# Reshaping a minibinder against antibiotic biosynthesis monooxygenase

The target is antibiotic biosynthesis monooxygenase from Acidimicrobiia.

Target sequence: MAESIIVTGVIDIDPDQREAAIAATHTVMEATRAEDGCELYVFSADTADQGRFYVSEQWRDQAAMDAHMASPHLAAFMGAMGEFGVKSASLTKWTGATAEKLM

Starting binder: SGASAQEVLEELQQEHPDVFFSLFRLFGESEEMELVNELMRMVGRIFAKGEEVDKEELRAILEEIAEALVERFPDDPEAREVVEQLREAIARLQ

Predicted starting complex, target first:
């Protein structure tokens, strides 16, 4: 049984840049979802904290995640984040988990 | 003559993408995050816009980041590894 890699994260940016950040996330999500081995890739904007975003990712294996980390579209997204002004980013990689679908 | 800014950033991004993630983690909520944002804007000029980045500007920001890491995190193994990678990149720009 292949074990997926899960990434969860919180990113804080200047709240005044929220709408531009949402647009940039659409671009990187589209490109990333087309990658081989991408099982889930989604950004969520916090409805109360205007500068807070969450990310949830699932990758088939480490090789797929490595290819994503080295991708030009991720580098472009990091550039957009630099324009918005990242205040903090906390990402966690989870390995060794097995999945059981509850519904 | 050394490597171009594009070659150095492409190699960092391809071979050591963890360096960029470590910078976000280490500088977190500090004022030094602006240095990381400046570096990321140079990355965006290359990868999003297909523009050139001045190698002296890149070297200056990498030096500022490395100096900040040494000052803030002298005993942190992750920071030491990042500083090593940044200094290697700086040397290649020469």
């Amino acid at each position: 049984m292949a074990e997926s890699i899960i990434v969860t994260g919180v990113i804080d940016i200047d709240p005044d840049q929220r709408e531009a950040a949402i647009a940039a996330t659409h671009t990187v999500m589209e490109a990333t979802r087309a990658e081989d081995g991408c099982e889930l890739y989604v950004f969520s904007a916090d409805t109360a904290d205007q500068g807070r975003f969450y990310v949830s990712e699932q990758w088939r294996d480490q090789a797929a995640m490595d290819a994503h980390m080295a991708s030009p579209h991720l580098a472009a997204f990091m550039g957009a984040m630099g324009e918005f002004g990242v205040k903090s980013a906390s990402l966690t990689k989870w390995t060794g988990a097995t999945a059981e679908k509850l519904m | 003559s050394g490597a171009s800014a594009q070659e150095v950033l492409e190699e960092l991004q391809q071979e050591h993408p963890d360096v960029f993630f470590s910078l976000f983690r280490l500088f977190g909520e500090s004022e030094e995050m602006e240095l990381v944002n400046e570096l990321m804007r140079m990355v965006g000029r290359i990868f999003a816009k297909g523009e050139e980045v001045d190698k002296e500007e890149l070297r200056a920001i990498l030096e500022e980041i490395a100096e900040a890491l040494v000052e803030r995190f002298p005993d942190d193994p992750e920071a030491r590894e990042v500083v090593e990678q940044l200094r290697e990149a700086i040397a290649r720009l020469q």

Every structure and binding outcome here is a prediction, with no measurement behind it.

## Round 1: F24L, M33L, M40V, F47L

With F24L, M33L, M40V and F47L, the binder is far less likely to bind, by the model. The original side chains cover target Ala75, Met78, Gly82, Val86, Lys87 and Ala89. Shortening them together may leave too little hydrophobic contact, though the variant cannot be placed reliably. The starting binder remains the parent, the best design so far.

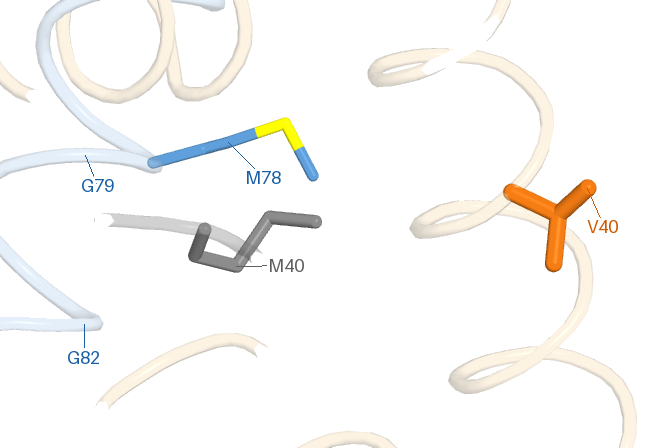
M40V overlaid on the parent's pose, with the old side chain gray, the new orange, and target Met78, Gly79 and Gly82 blue. Each close-up shows one of several predicted models, with close polar atoms joined by dashes; the text goes by what most predictions agree on, which may be fewer bonds.

## Round 2: Q13F, M40Q, F47I

Q13F, M40Q and F47I come out behind in the prediction. On binder helix 1, Phe13 lies against target Leu74, Ala75 and Met78, but its ring cannot replace Gln13's hydrogen bond to the Met69 backbone. The polar Gln40 loses target Gly82, and Phe20 leaves Met78, while Ile47 adds Pro72.

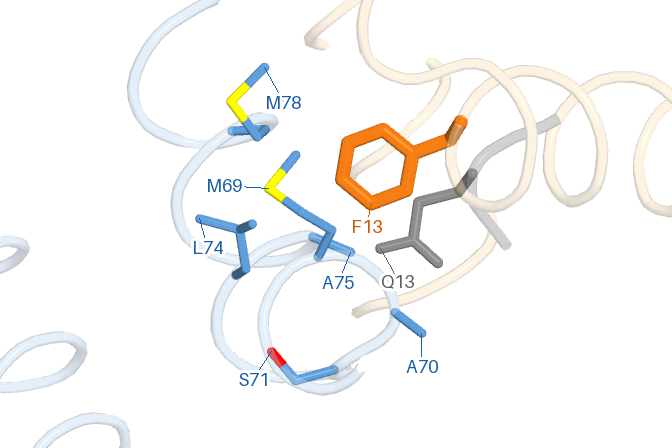
Q13F near target Met69, Leu74, Ala75 and Met78.

## Round 3: E29G, M40L

E29G and M40L are expected to enhance affinity, and both enter the parent. In a binder loop, Glu29 only grazes target Lys87 and Ser88, whereas Gly29 forms a hydrogen bond with Lys87, backbone to backbone. Glycine's flexibility may allow this closer approach. On helix 3, Leu40 keeps methionine's contacts with target Met78 and Gly82. Either swap could contribute.

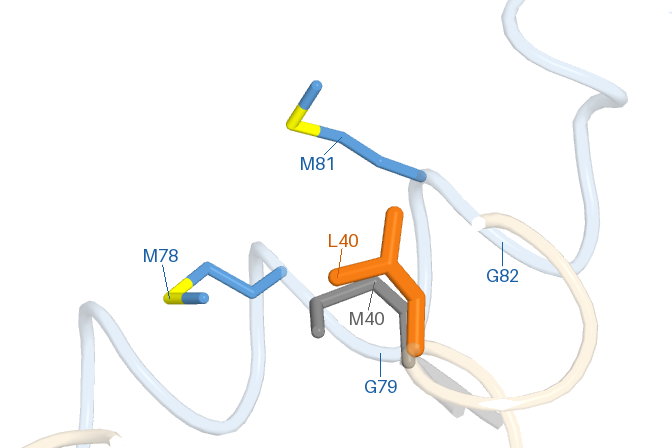
M40L near target Met78, Met81 and Gly82.

## Round 4: Q13R, F20T, V43A, F47I

The model makes binding less likely with Q13R, F20T, V43A and F47I. Arg13 adds hydrogen bonds to the target backbone at Ala70 and Ser71, and Ile47 keeps Ala75. However, the smaller Thr20 and Ala43 fall short of target Met78 and Ala75, respectively. Lost hydrophobic packing may outweigh the added bonds.

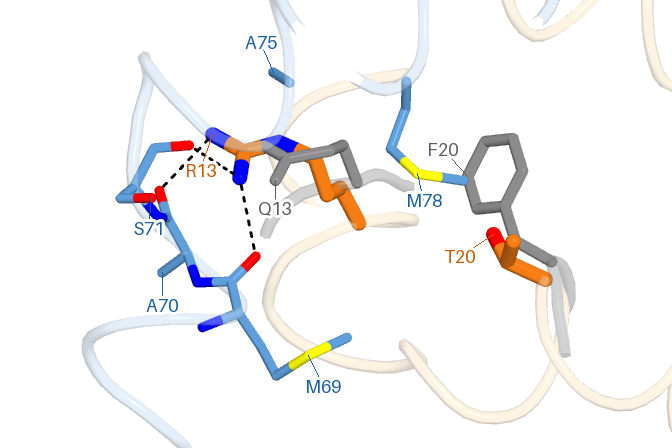
Q13R and F20T with target Met69, Ala70, Ser71 and Met78.

## Round 5: Q13W, R41K, G44S

Reduced affinity is expected from Q13W, R41K and G44S. Trp13 preserves glutamine's contacts and Ser44 settles against target Gly79, but Lys41 lacks arginine's hydrogen bond to the Gly82 backbone. Binder Gln14, Phe20 and Val43 also lose their packing, perhaps because added bulk shifts the fit.

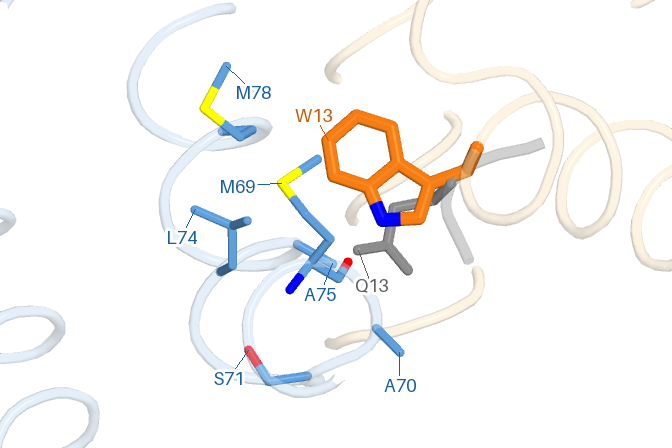
Q13W beside target Met69, Ala75 and Met78.

## Round 6: G28K, R41D

G28K and R41D fall far behind in the prediction. Lys28 rests on target Ser88, but Asp41 gives up the hydrogen bond to Gly82 and brings a negative charge close to target Glu83. Repulsion between these acids is a plausible cause.

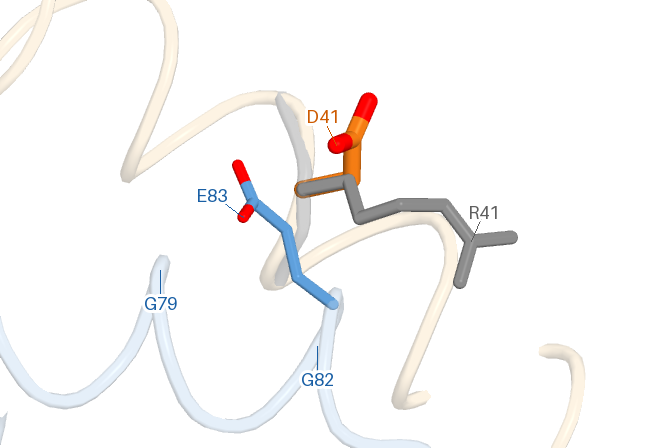
R41D beside target Gly79, Gly82 and Glu83.

## Round 7: F21W, F24M, L40K, R41P

Together, F21W, F24M, L40K and R41P are expected to reduce affinity sharply. No dependable pose emerges, so explanations are tentative. Lys40 introduces charge where leucine meets target Met78 and Gly82, while Pro41 cannot donate arginine's hydrogen bond and may strain helix 3.

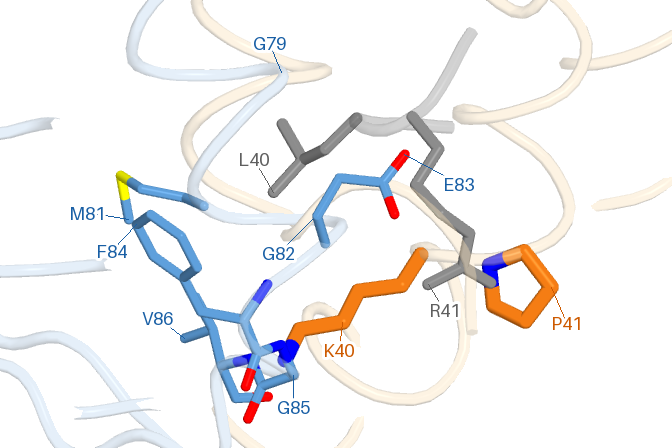
L40K and R41P overlaid on the parent's pose, near target Met81, Gly82 and Glu83.

## Round 8: Q13S, M33D, V43W

Q13S, M33D and V43W leave the design much less likely to bind, by the model. The short Ser13 loses its hold on the target, and charged Asp33 only skims target Val86 and Lys87, where methionine fits closely. Trp43 reaches target Met78, but binder Gln14, Phe20 and Phe21 lose contacts, suggesting a widely disturbed interface.

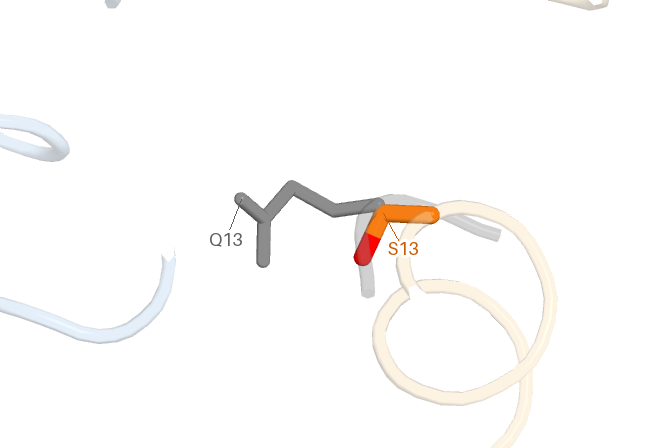
Q13S with the parent overlaid on the new pose and no target residue close enough to draw.

## Round 9: Q14R, F24L, M42H

Q14R, F24L and M42H come out ahead in the prediction and are carried forward. Their own contacts do not explain why: Arg14 loosens from target Ala70, Leu24 eases off Met81, Val86 and Ala89, and position 42 stays outside the interface.

The binder may instead settle differently, since Gln13 gains a hydrogen bond to the target's Ser71 backbone, Pro17 meets Ala70 and Phe21 meets Leu74. F24L also appears in round 1, so a group's outcome cannot be assigned to each member.

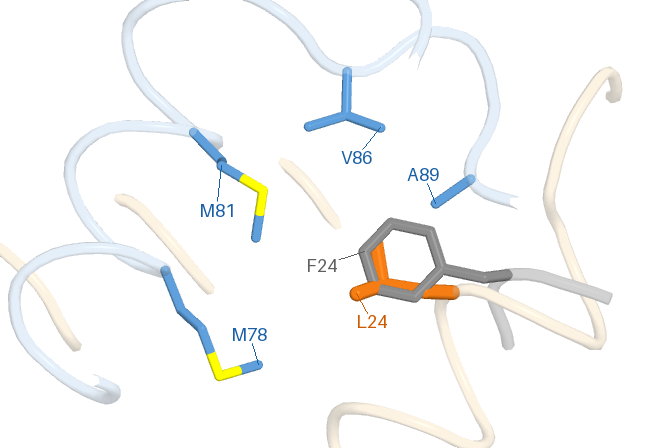
F24L among target Met78, Met81, Val86 and Ala89.

## Round 10: H16E, A60E

A large drop in affinity is expected with H16E and A60E. Neither position, in a loop and helix 4 respectively, engages the target before or after. Yet Pro17 loses target Ala70 and Phe21 loses Leu74. The added negative charges may act indirectly, but the contacts leave the size of the drop unexplained.

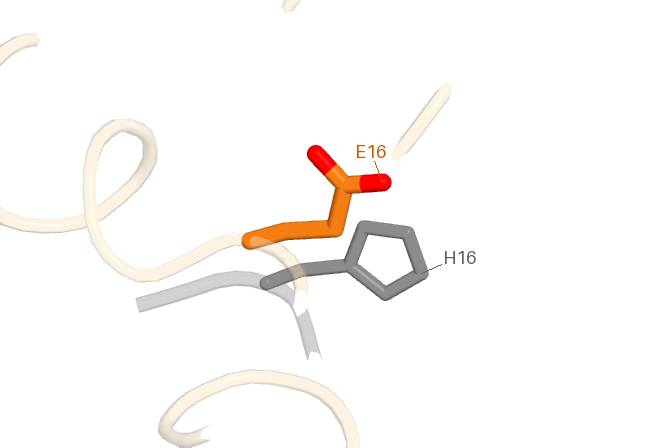
H16E, with no target residue close enough to draw.

## Round 11: F20R, F21N, L40M, F47N

The prediction puts F20R, F21N, L40M and F47N far behind the parent. Arg20 still reaches target Met78 and Met40 adds Val86, but Asn21 loses Leu74 and scarcely meets Met69, while Asn47 loses Pro72. Binder Gln13 and Pro17 also shed contacts. Polar side chains probably replace aromatic rings poorly on this nonpolar surface.

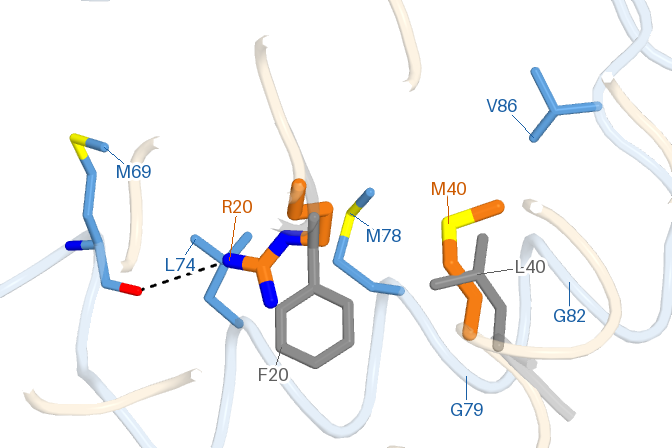
L40M and F20R with target Leu74, Met78, Gly82 and Val86.

## Round 12: F21Y, R41P, F47Y, K49S

By the model, F21Y, R41P, F47Y and K49S make binding less likely. Tyr21 gains target Leu91, but Tyr47 and neighboring Ala48 leave target Ala76. Pro41 forfeits the hydrogen bond to target Gly82, and Ser49 lacks lysine's salt bridge to Glu83. These losses along helix 3 may outweigh the gain.

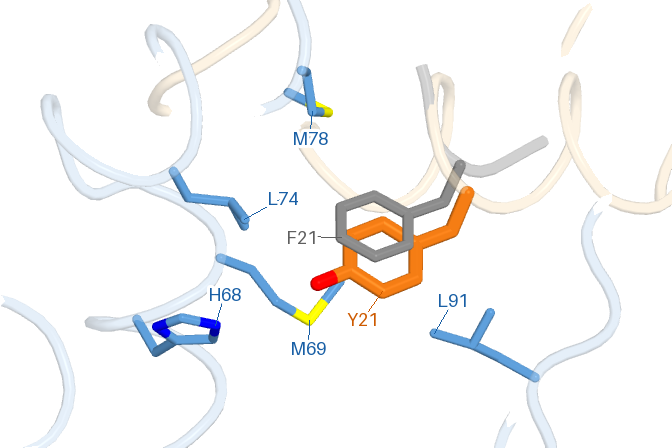
F21Y among target Met69, Leu74 and Leu91.

## Round 13: Q6K, D18Q

Q6K and D18Q come out about level in the prediction, so the parent stays. Position 6 remains clear of the target, and Gln18, like aspartate, just brushes target Met69. Lys49's salt bridge to target Glu83 disappears, suggesting that it contributes little.

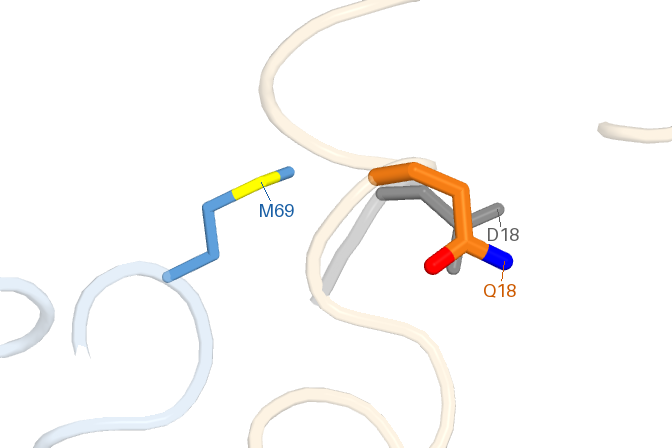
D18Q beside target Met69.

## Round 14: Q13R, N37S, R41Q, F47I

Q13R, N37S, R41Q and F47I are expected to reduce affinity greatly. Asn37 lies across target Gly82, Gly85 and Val86 and hydrogen-bonds to the Val86 backbone, whereas the shorter serine retains only Gly82. Arg13 loses the bond to target Ser71, and Ile47 loses Ala76. Gln41 preserves arginine's contacts but lacks its charge. The missing backbone bonds probably contribute.

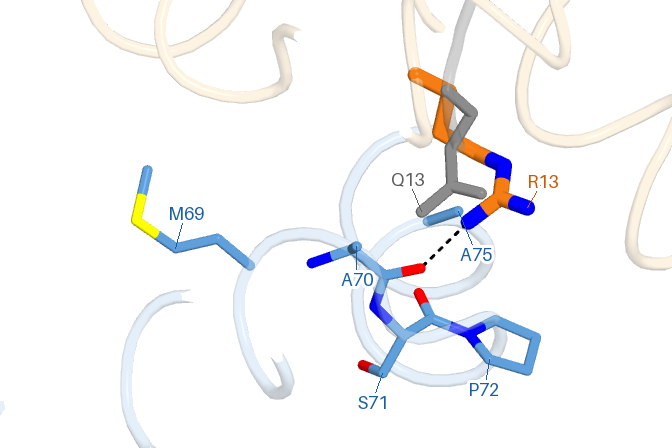
Q13R near target Ala70, Ser71 and Ala75.

## Round 15: Q6K, R25G, G28S, E38R

With Q6K, R25G, G28S and E38R, the design is more likely to bind, by the model, and becomes the parent. Where Gly28 makes only glancing contact, Ser28 sits against target Ser88 and hydrogen-bonds to the Ala89 backbone. Gly25 lightly meets target Ala89, while Lys6 and Arg38 make no lasting contact. Serine's small hydroxyl group may secure the loop, though its effect is not isolated. The Lys49 salt bridge is again lost.

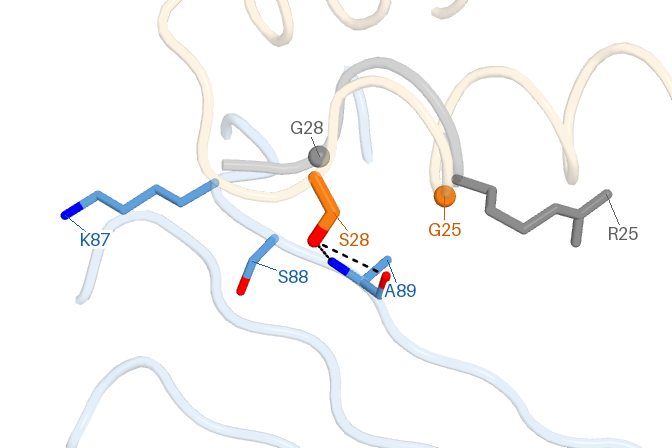
G28S and R25G beside target Lys87, Ser88 and Ala89.

## Round 16: F21V, M33W, F47I

F21V, M33W and F47I land far behind in the prediction. Trp33 spreads from target Val86 to Ala89 and bonds to the Lys87 backbone. However, Val21 withdraws from target Leu74 and Leu91, Ile47 keeps only Ala75, and binder Gln13 and Pro17 lose contacts. Gains in one region apparently cannot offset the missing rings in another.

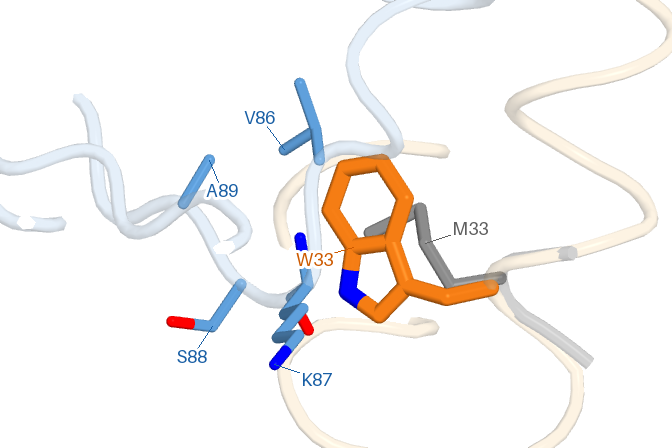
M33W along target Val86, Lys87, Ser88 and Ala89.

## Round 17: S28E, R41E

Affinity is expected to fall with S28E and R41E. Glu28 loses the hydrogen bond to target Ala89, and neighboring Gly29 loses its bond to Lys87. Glu41 still lies against target Gly82 and Glu83, but without arginine's hydrogen bond and with a probably unfavorable charge.

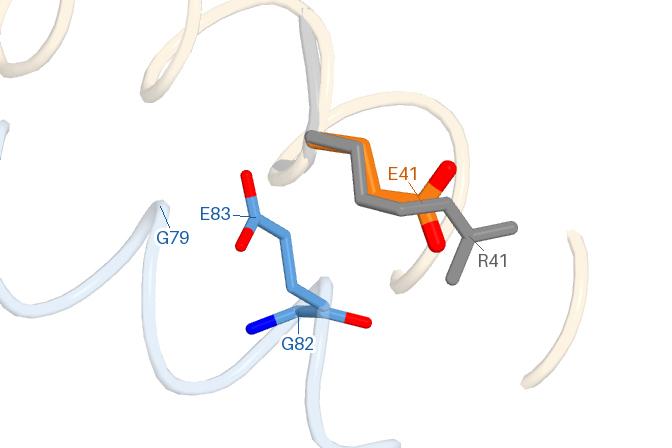
R41E beside target Gly79, Gly82 and Glu83.

## Round 18: F21W, L40A

F21W and L40A trail the parent in the prediction. Trp21 keeps phenylalanine's target partners, Met69, Leu74 and Leu91, but Ala40 hardly reaches target Met78 and Gly82, possibly leaving a gap. Gln13 also loses its hydrogen bonds to target Ala70 and Ser71.

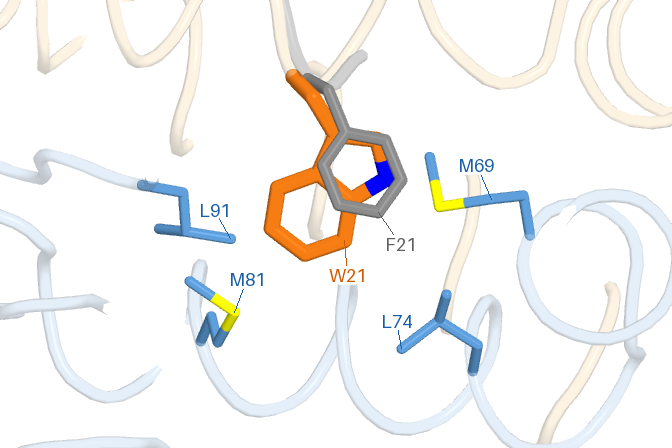
F21W among target Met69, Leu74, Met81 and Leu91.

## The resulting design

The best design comes from round 15 and is far ahead of the start in the prediction. It carries Q6K, Q14R, F24L, R25G, G28S, E29G, E38R, M40L and M42H.

Final binder: SGASAKEVLEELQREHPDVFFSLLGLFSGSEEMELVNRLLRHVGRIFAKGEEVDKEELRAILEEIAEALVERFPDDPEAREVVEQLREAIARLQ

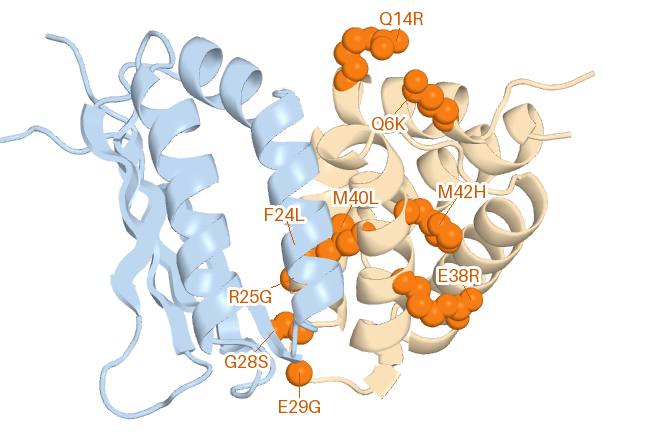
The final complex, with the target pale blue, the binder pale orange and changed side chains as orange spheres.

## What this target wants from a binder

The predictions favor broad hydrophobic cover on the target's helical surface. Binder Phe20, Phe21 and Phe47 supply aromatic rings over target Met69, Pro72, Leu74, Ala75 and Met78, supported by the compact Pro17, Val43 and Ala48. Medium-sized nonpolar side chains suit position 40, against target Met78 and Gly82, and position 33, against Val86 and Lys87.

They also favor hydrogen bonds to exposed target backbone: Gln13 to Met69 through Ser71, Asn37 to Val86, Arg41 to Gly82, and the small loop residues Ser28 and Gly29 to Ala89 and Lys87.

Because the swaps come in groups, individual preferences remain inferences. Still, the predictions argue against acids or proline at binder position 41, smaller or polar replacements for the phenylalanines at 20, 21 and 47, a tiny or charged residue at 40, and shortening Gln13 or Asn37. They favor adding contacts while keeping the existing packing and backbone bonds largely intact.